Nanobody design against a HicB family antitoxin

The target is a bacterial HicB family antitoxin from a type II toxin-antitoxin system, possibly a single domain of it.

Target sequence: MEHTNLHRYSRHVYFDEEDGGFVALCTEFPHLSAFGATREAALDELEVVLGGAVEVFREEGWPLPEPATAPEPEALPSGKFQVRLPRSLHGQLTARAKQEGVSQNTLVIALVAAGLAGHPTHPAESGVVSTGR

The site combines a helix, neighboring strands and an acidic loop. The binder is a 121-residue nanobody, numbered sequentially along its chain.

Starting design: QVQLVETGGGSVQAGDSLTLSCAASERLRFLNYMGWYRQVPGKEREPVAALNIVRGRTNYADSVEGRFTISRDNAKNTMYLRMSSLKPEDTAVYYCAAETMFPPGGGYTYWGQGTQVTVSS

The predicted pose of the binder on its target:
């Protein structure tokens, strides 16, 4: 608690047309999301899951993320963005980067470049049903 | 760490119904997904049904759609699979799986020990 001030972590809320409700996200914890019928409900749920995440990080001894600064306007994309990955996929990425002797960043760039060149991308988060797409 | 305990398996006749339960040691609001998989000896584990905890969306394998229903009880931290119109082809060990929101570097899938479902013709 002394080193972390939860109000310094970001909150972003937007309406999701597909699910007909509000999604709340925290940039510093990219795996968290919350959903609600109103902006307030989504943000309230995000506060709960964010509190739970900080508690787990402390119990496990993991370093807490640094709070983000305010968004900077950019004329062109900065080349920096955050992606939420399924945990198993992130683990595969980490293991492969280690095996190949490169940083995860380098490997991601190679995989994204291959995907943009026409290689199939990983299926979207549509569920756990068969992979015969 | 999340522990998952399946119950409700057993032997039934074709056309019968069963409901499986999966009790989680973690509050469901801290999970991204929960789901059911099944495995016949000598074959790979296959997905049966999945529940996106955050969004509430459900997905089913084609072979069970219309017959199986996934649901949850947040107060009991429990997910259910109601299986209707069971067929001998549904005979398998059924596994509960879950992914939490809270790992450094990505999600981690946890598995239960499995429960046997046997459907006689």

All structures and outcomes here are computational predictions, not assay measurements. Each round modifies the incumbent, the best design so far, and swapped residues are always the binder's.

1. Thr100 to Asp changes a CDR3 residue with no steady target contact. Compared with the incumbent, the swap is predicted to reduce affinity. No reliable pose emerges, perhaps because the added charge unsettles the loop. Thr100 stays.

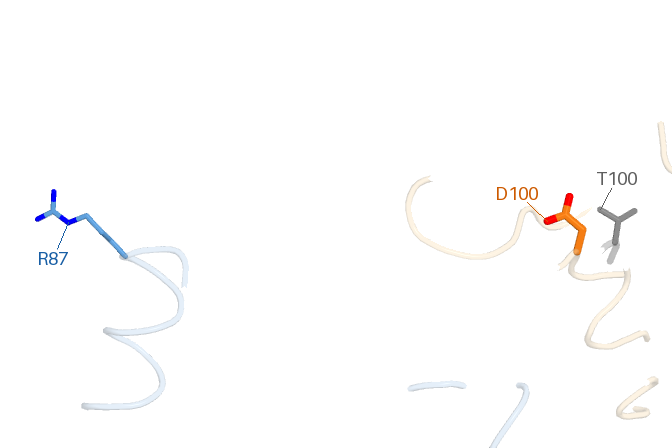
Thr100 to Asp near target Arg87, with the old side chain gray, the new one orange and target residues blue. Throughout, dashed lines are the polar contacts of just the one model drawn; the text counts only contacts that most of the models share.

2. Asn32 to Leu replaces a CDR1 residue that only grazes target His31. The change decreases predicted affinity and is dropped. The binder can no longer be placed with confidence, which so faint a contact hardly explains.

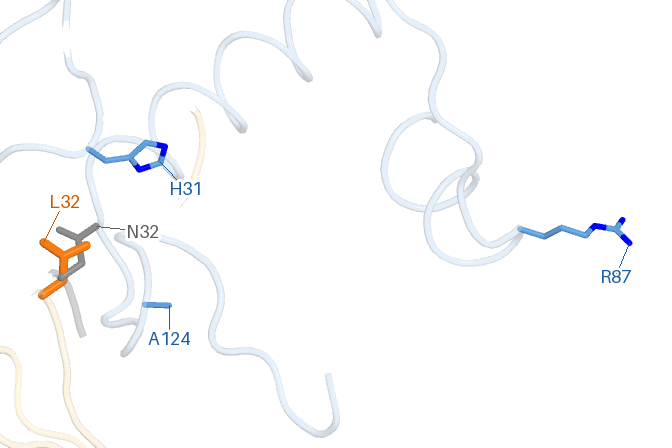
Asn32 to Leu, with target His31, Arg87 and Ala124.

3. Gly105 to Pro and Tyr108 to Ile alter CDR3 positions that make no lasting target contact. The predicted binding outlook is neutral. The pose moves, but neither new residue engages the target, and the incumbent stands.

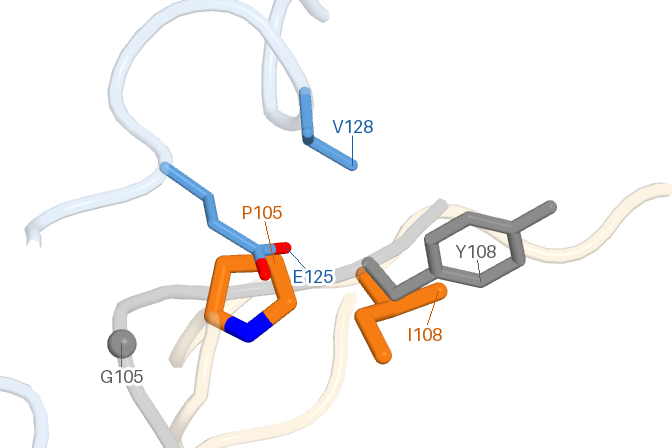
Gly105 to Pro and Tyr108 to Ile near target Glu125 and Val128, with the old binder laid onto the new pose.

4. Phe102 to Leu and Pro103 to Tyr come together in CDR3. Phe102 rests against target Leu32, Gly52, Ala53 and Val56, while Pro103 brushes target His31 and Trp62. The complex is predicted to form more readily, and both swaps are kept. In a shifted pose, Leu102 retains the helix contacts but not Leu32, and binder Met101 loses target Val49. Tyr103 lies against Trp62 and makes a backbone hydrogen bond to His31, which proline, lacking an amide hydrogen, could not donate. That may help, though neither swap is tested alone.

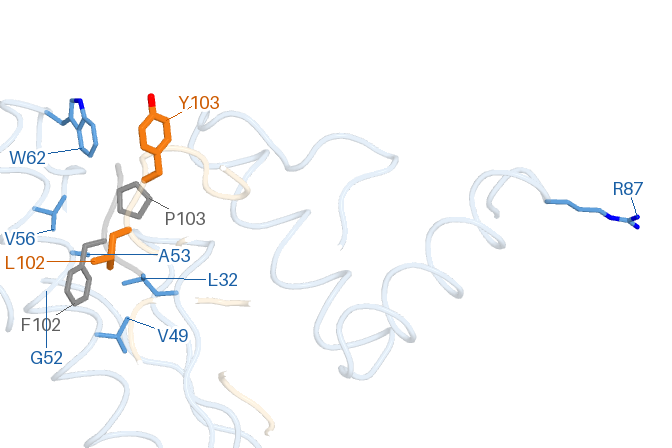
Phe102 to Leu and Pro103 to Tyr, with target Leu32, Gly52, Ala53, Val56 and Trp62.

5. Phe30 to Ile in CDR1 is paired with Ala50 to Leu in CDR2. Phe30 covers target Val48, Val49 and Gly52, whereas Ala50 has no steady partner. The pair impairs predicted binding and is discarded. The pose becomes uncertain; lost aromatic coverage of the helix or crowding at position 50 could be responsible.

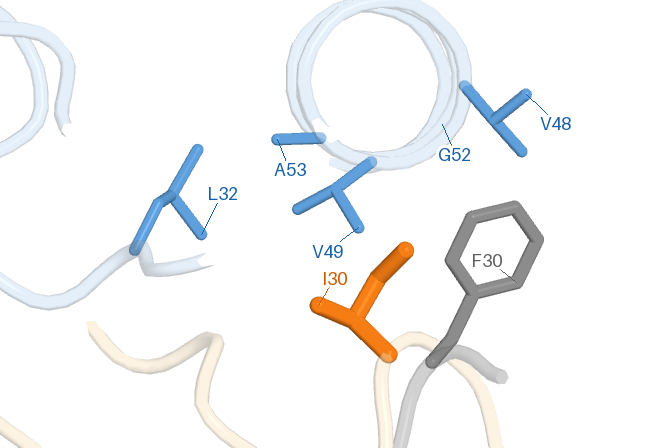
Phe30 to Ile, with target Val48, Val49 and Gly52.

6. Met101 to Leu replaces a CDR3 side chain touching target Leu32. It is predicted to lower affinity, so Met101 remains. Leu101 trades that contact for target Val49 and a backbone hydrogen bond to target His31. The contacts alone do not explain the loss, though unbranched methionine may fit more easily.

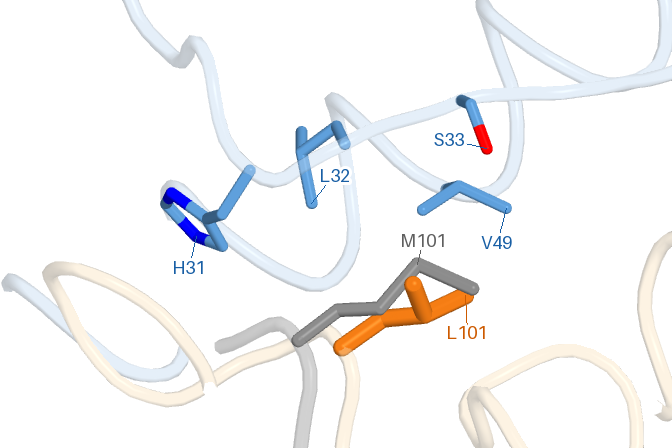
Met101 to Leu, with target His31, Leu32 and Val49.

7. Arg57 to Ser removes a CDR2 side chain that forms a salt bridge with target Asp19 and touches target Gly101. Predicted affinity falls sharply, and the swap is rejected. No dependable pose remains, probably because serine has neither the reach nor the charge to engage the acidic loop.

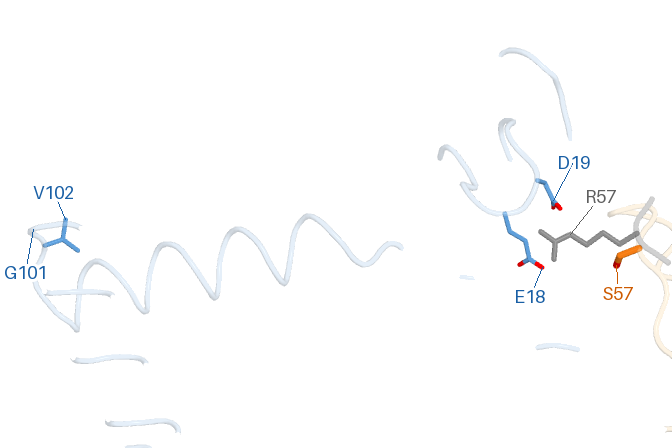
Arg57 to Ser, with target Glu18, Asp19 and Gly101.

8. Thr100 to Ser trims a methyl group from a residue with no steady target contact. The predicted outlook is positive, and Ser100 joins the incumbent. Serine makes no stable contact either, but the pose adjusts: binder Met101 regains target Val49, and binder Tyr103 meets target Val56. Binder Leu102 gains a backbone hydrogen bond to target His31 as binder Gly106 loses one. Given the aspartate result, a small neutral residue may let CDR3 settle better.

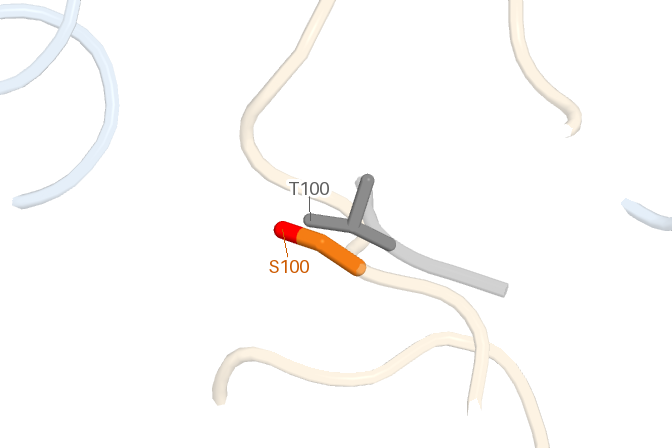
Thr100 to Ser, with no target residue close enough to draw.

9. Arg55 to Val replaces a CDR2 residue that forms salt bridges with target Asp16 and Asp19 and leans on target Phe35. The complex is expected to form less readily, so Arg55 stays. Valine still touches Asp19 and Phe35 in a shifted pose, suggesting that packing cannot substitute for charge pairing.

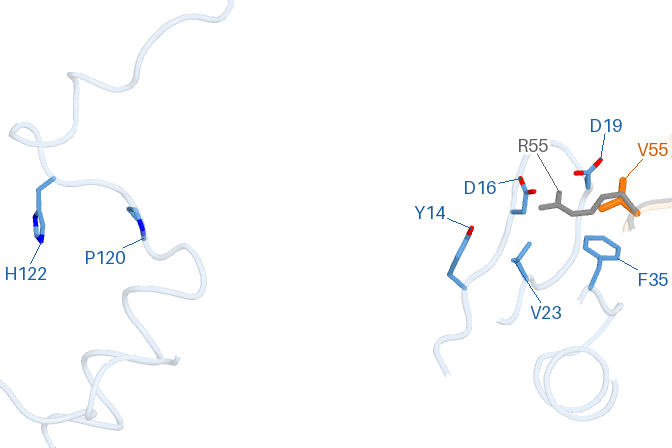
Arg55 to Val, with target Asp16, Asp19 and Phe35.

10. Tyr33 to Glu changes a CDR1 residue resting on target Pro123. It has essentially no effect on predicted binding and is not kept. The pose shifts and glutamate finds no steady partner, so the proline contact seems to contribute little.

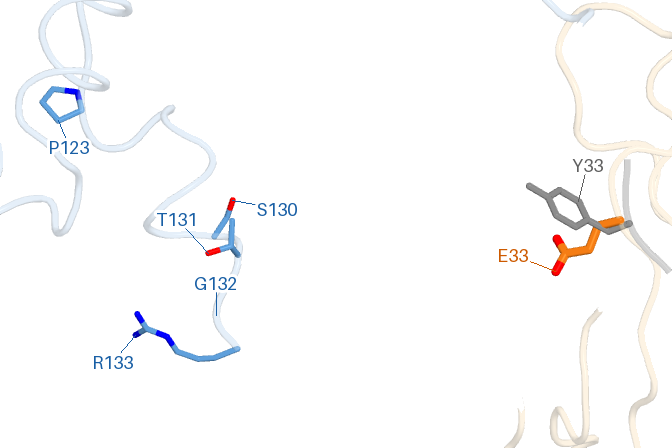
Tyr33 to Glu, with target Pro123, Ser130 and Arg133.

11. Gly105 to Arg adds a long, charged side chain at a position without steady target contact. It is predicted to preserve affinity, leaving the incumbent in place. As the pose moves, arginine merely skims target His31, and binder framework Pro47 meets target Val129. Position 105 appears peripheral.

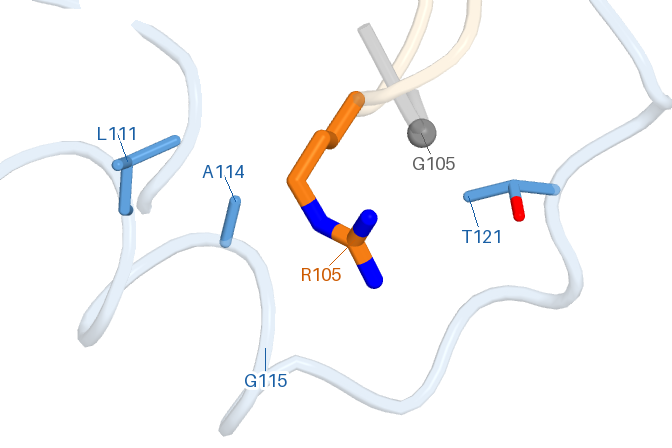
Gly105 to Arg near target Ala114 and Thr121, with the old binder laid onto the new pose.

12. Tyr103 to Arg replaces a ring lying against target Val56, Glu60 and Trp62. Predicted affinity is about unchanged, and Tyr103 stays. In an altered pose, arginine keeps Val56 and forms a salt bridge with Glu60 but loses Trp62, so the gain and loss plausibly cancel.

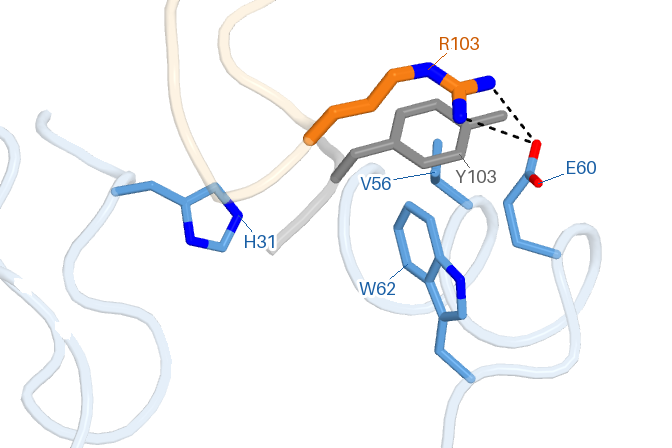
Tyr103 to Arg, with target Val56, Glu60 and Trp62.

13. Tyr33 to Trp enlarges the ring that contacts target Pro123. The predicted outlook is positive, and Trp33 is carried forward. The pose shifts, placing tryptophan against target Gln99 and Glu100 with a hydrogen bond to the latter. Binder Ala50 and framework Tyr37 also reach Gln99, the tyrosine with a hydrogen bond. The indole's broad face and NH donor likely suit this polar helix surface.

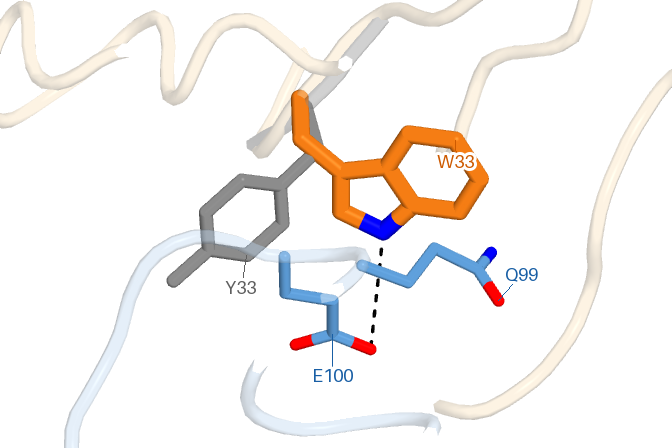
Tyr33 to Trp beside target Gln99 and Glu100, with the old binder laid onto the new pose.

14. Arg55 to Asn accompanies Tyr110 to Phe in CDR3. Arg55 pairs with target Asp16 and Asp19 and touches target Phe35, while Tyr110 has no steady contact. The complex is predicted to form far less readily, and both are dropped. Asn55 keeps Phe35 and hydrogen-bonds to Asp19 and the backbone of target Gly101; Phe110 stays unengaged. Binder Ala50 loses target Gln99, and binder Tyr103 loses target Glu60 and Trp62. As with valine, the missing salt bridges are the likely cause, though Phe110 may contribute.

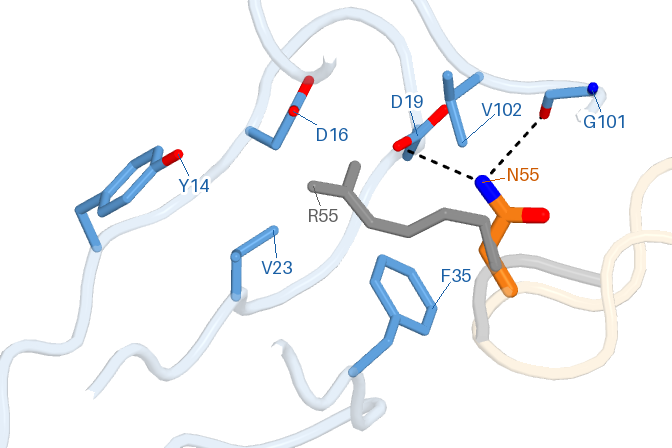
Arg55 to Asn, with target Asp16, Asp19, Phe35 and Gly101.

15. Trp33 to Leu removes the indole that engages target Gln99 and Glu100. This impairs predicted binding, so Trp33 remains. The pose changes, leucine meets target Val128 and Val129 instead, and binder Tyr37 and Ala50 lose Gln99. Hydrophobicity alone apparently cannot hold this patch together.

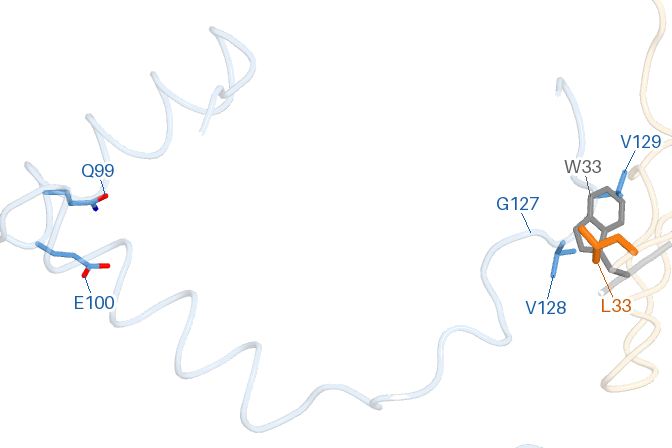
Trp33 to Leu, with target Gln99, Glu100, Val128 and Val129.

16. Leu102 to Ala shortens a residue that covers target Gly52, Ala53 and Val56 and hydrogen-bonds through its backbone to target His31. It is predicted to reduce affinity greatly and is rejected. Alanine keeps only Ala53 and Val56 in a shifted pose. Binder Tyr103 loses target Val56 and Glu60, and binder Pro104 loses His31, suggesting that leucine's bulk seats the whole loop.

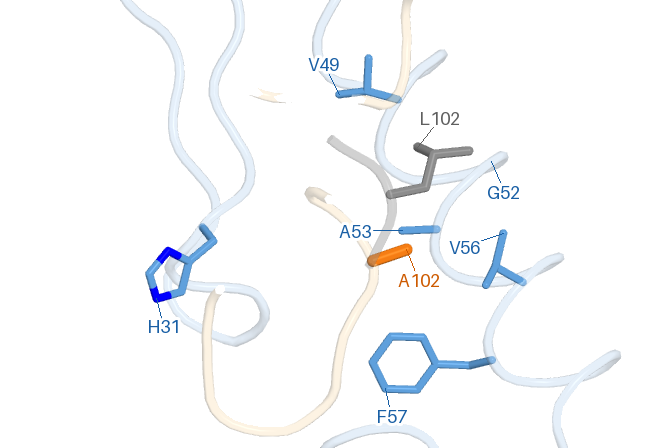
Leu102 to Ala, with target His31, Gly52, Ala53 and Val56.

The best design comes from round 13 and carries Tyr33 to Trp, Thr100 to Ser, Phe102 to Leu and Pro103 to Tyr. It is predicted to bind far better than the start, with a confidently modelled interface.

Final design: QVQLVETGGGSVQAGDSLTLSCAASERLRFLNWMGWYRQVPGKEREPVAALNIVRGRTNYADSVEGRFTISRDNAKNTMYLRMSSLKPEDTAVYYCAAESMLYPGGGYTYWGQGTQVTVSS

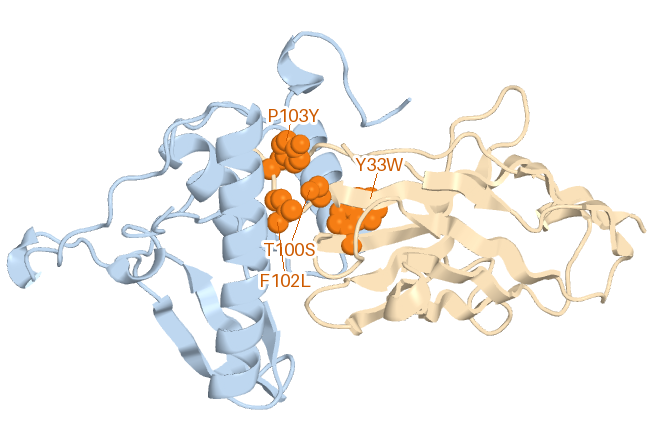
The whole final complex, with the target pale blue, the binder pale orange and side chains that differ from the start as orange spheres.

The predictions favor arginines at binder positions 55 and 57, facing target Asp16, Glu18 and Asp19. They also favor hydrophobic coverage of target Leu32 and the helix from Val48 to Val56, supplied by binder Phe30, Met101 and Leu102. Binder position 103 accepts tyrosine or arginine beside target Glu60. Tryptophan does best at binder position 33, against target Gln99 and Glu100, and serine at position 100, where it seems to act indirectly. The swaps to avoid in the binder are those that remove either CDR2 arginine's charge, shrink 102 to alanine, put aspartate at 100, or put leucine at 32, 33 or 101.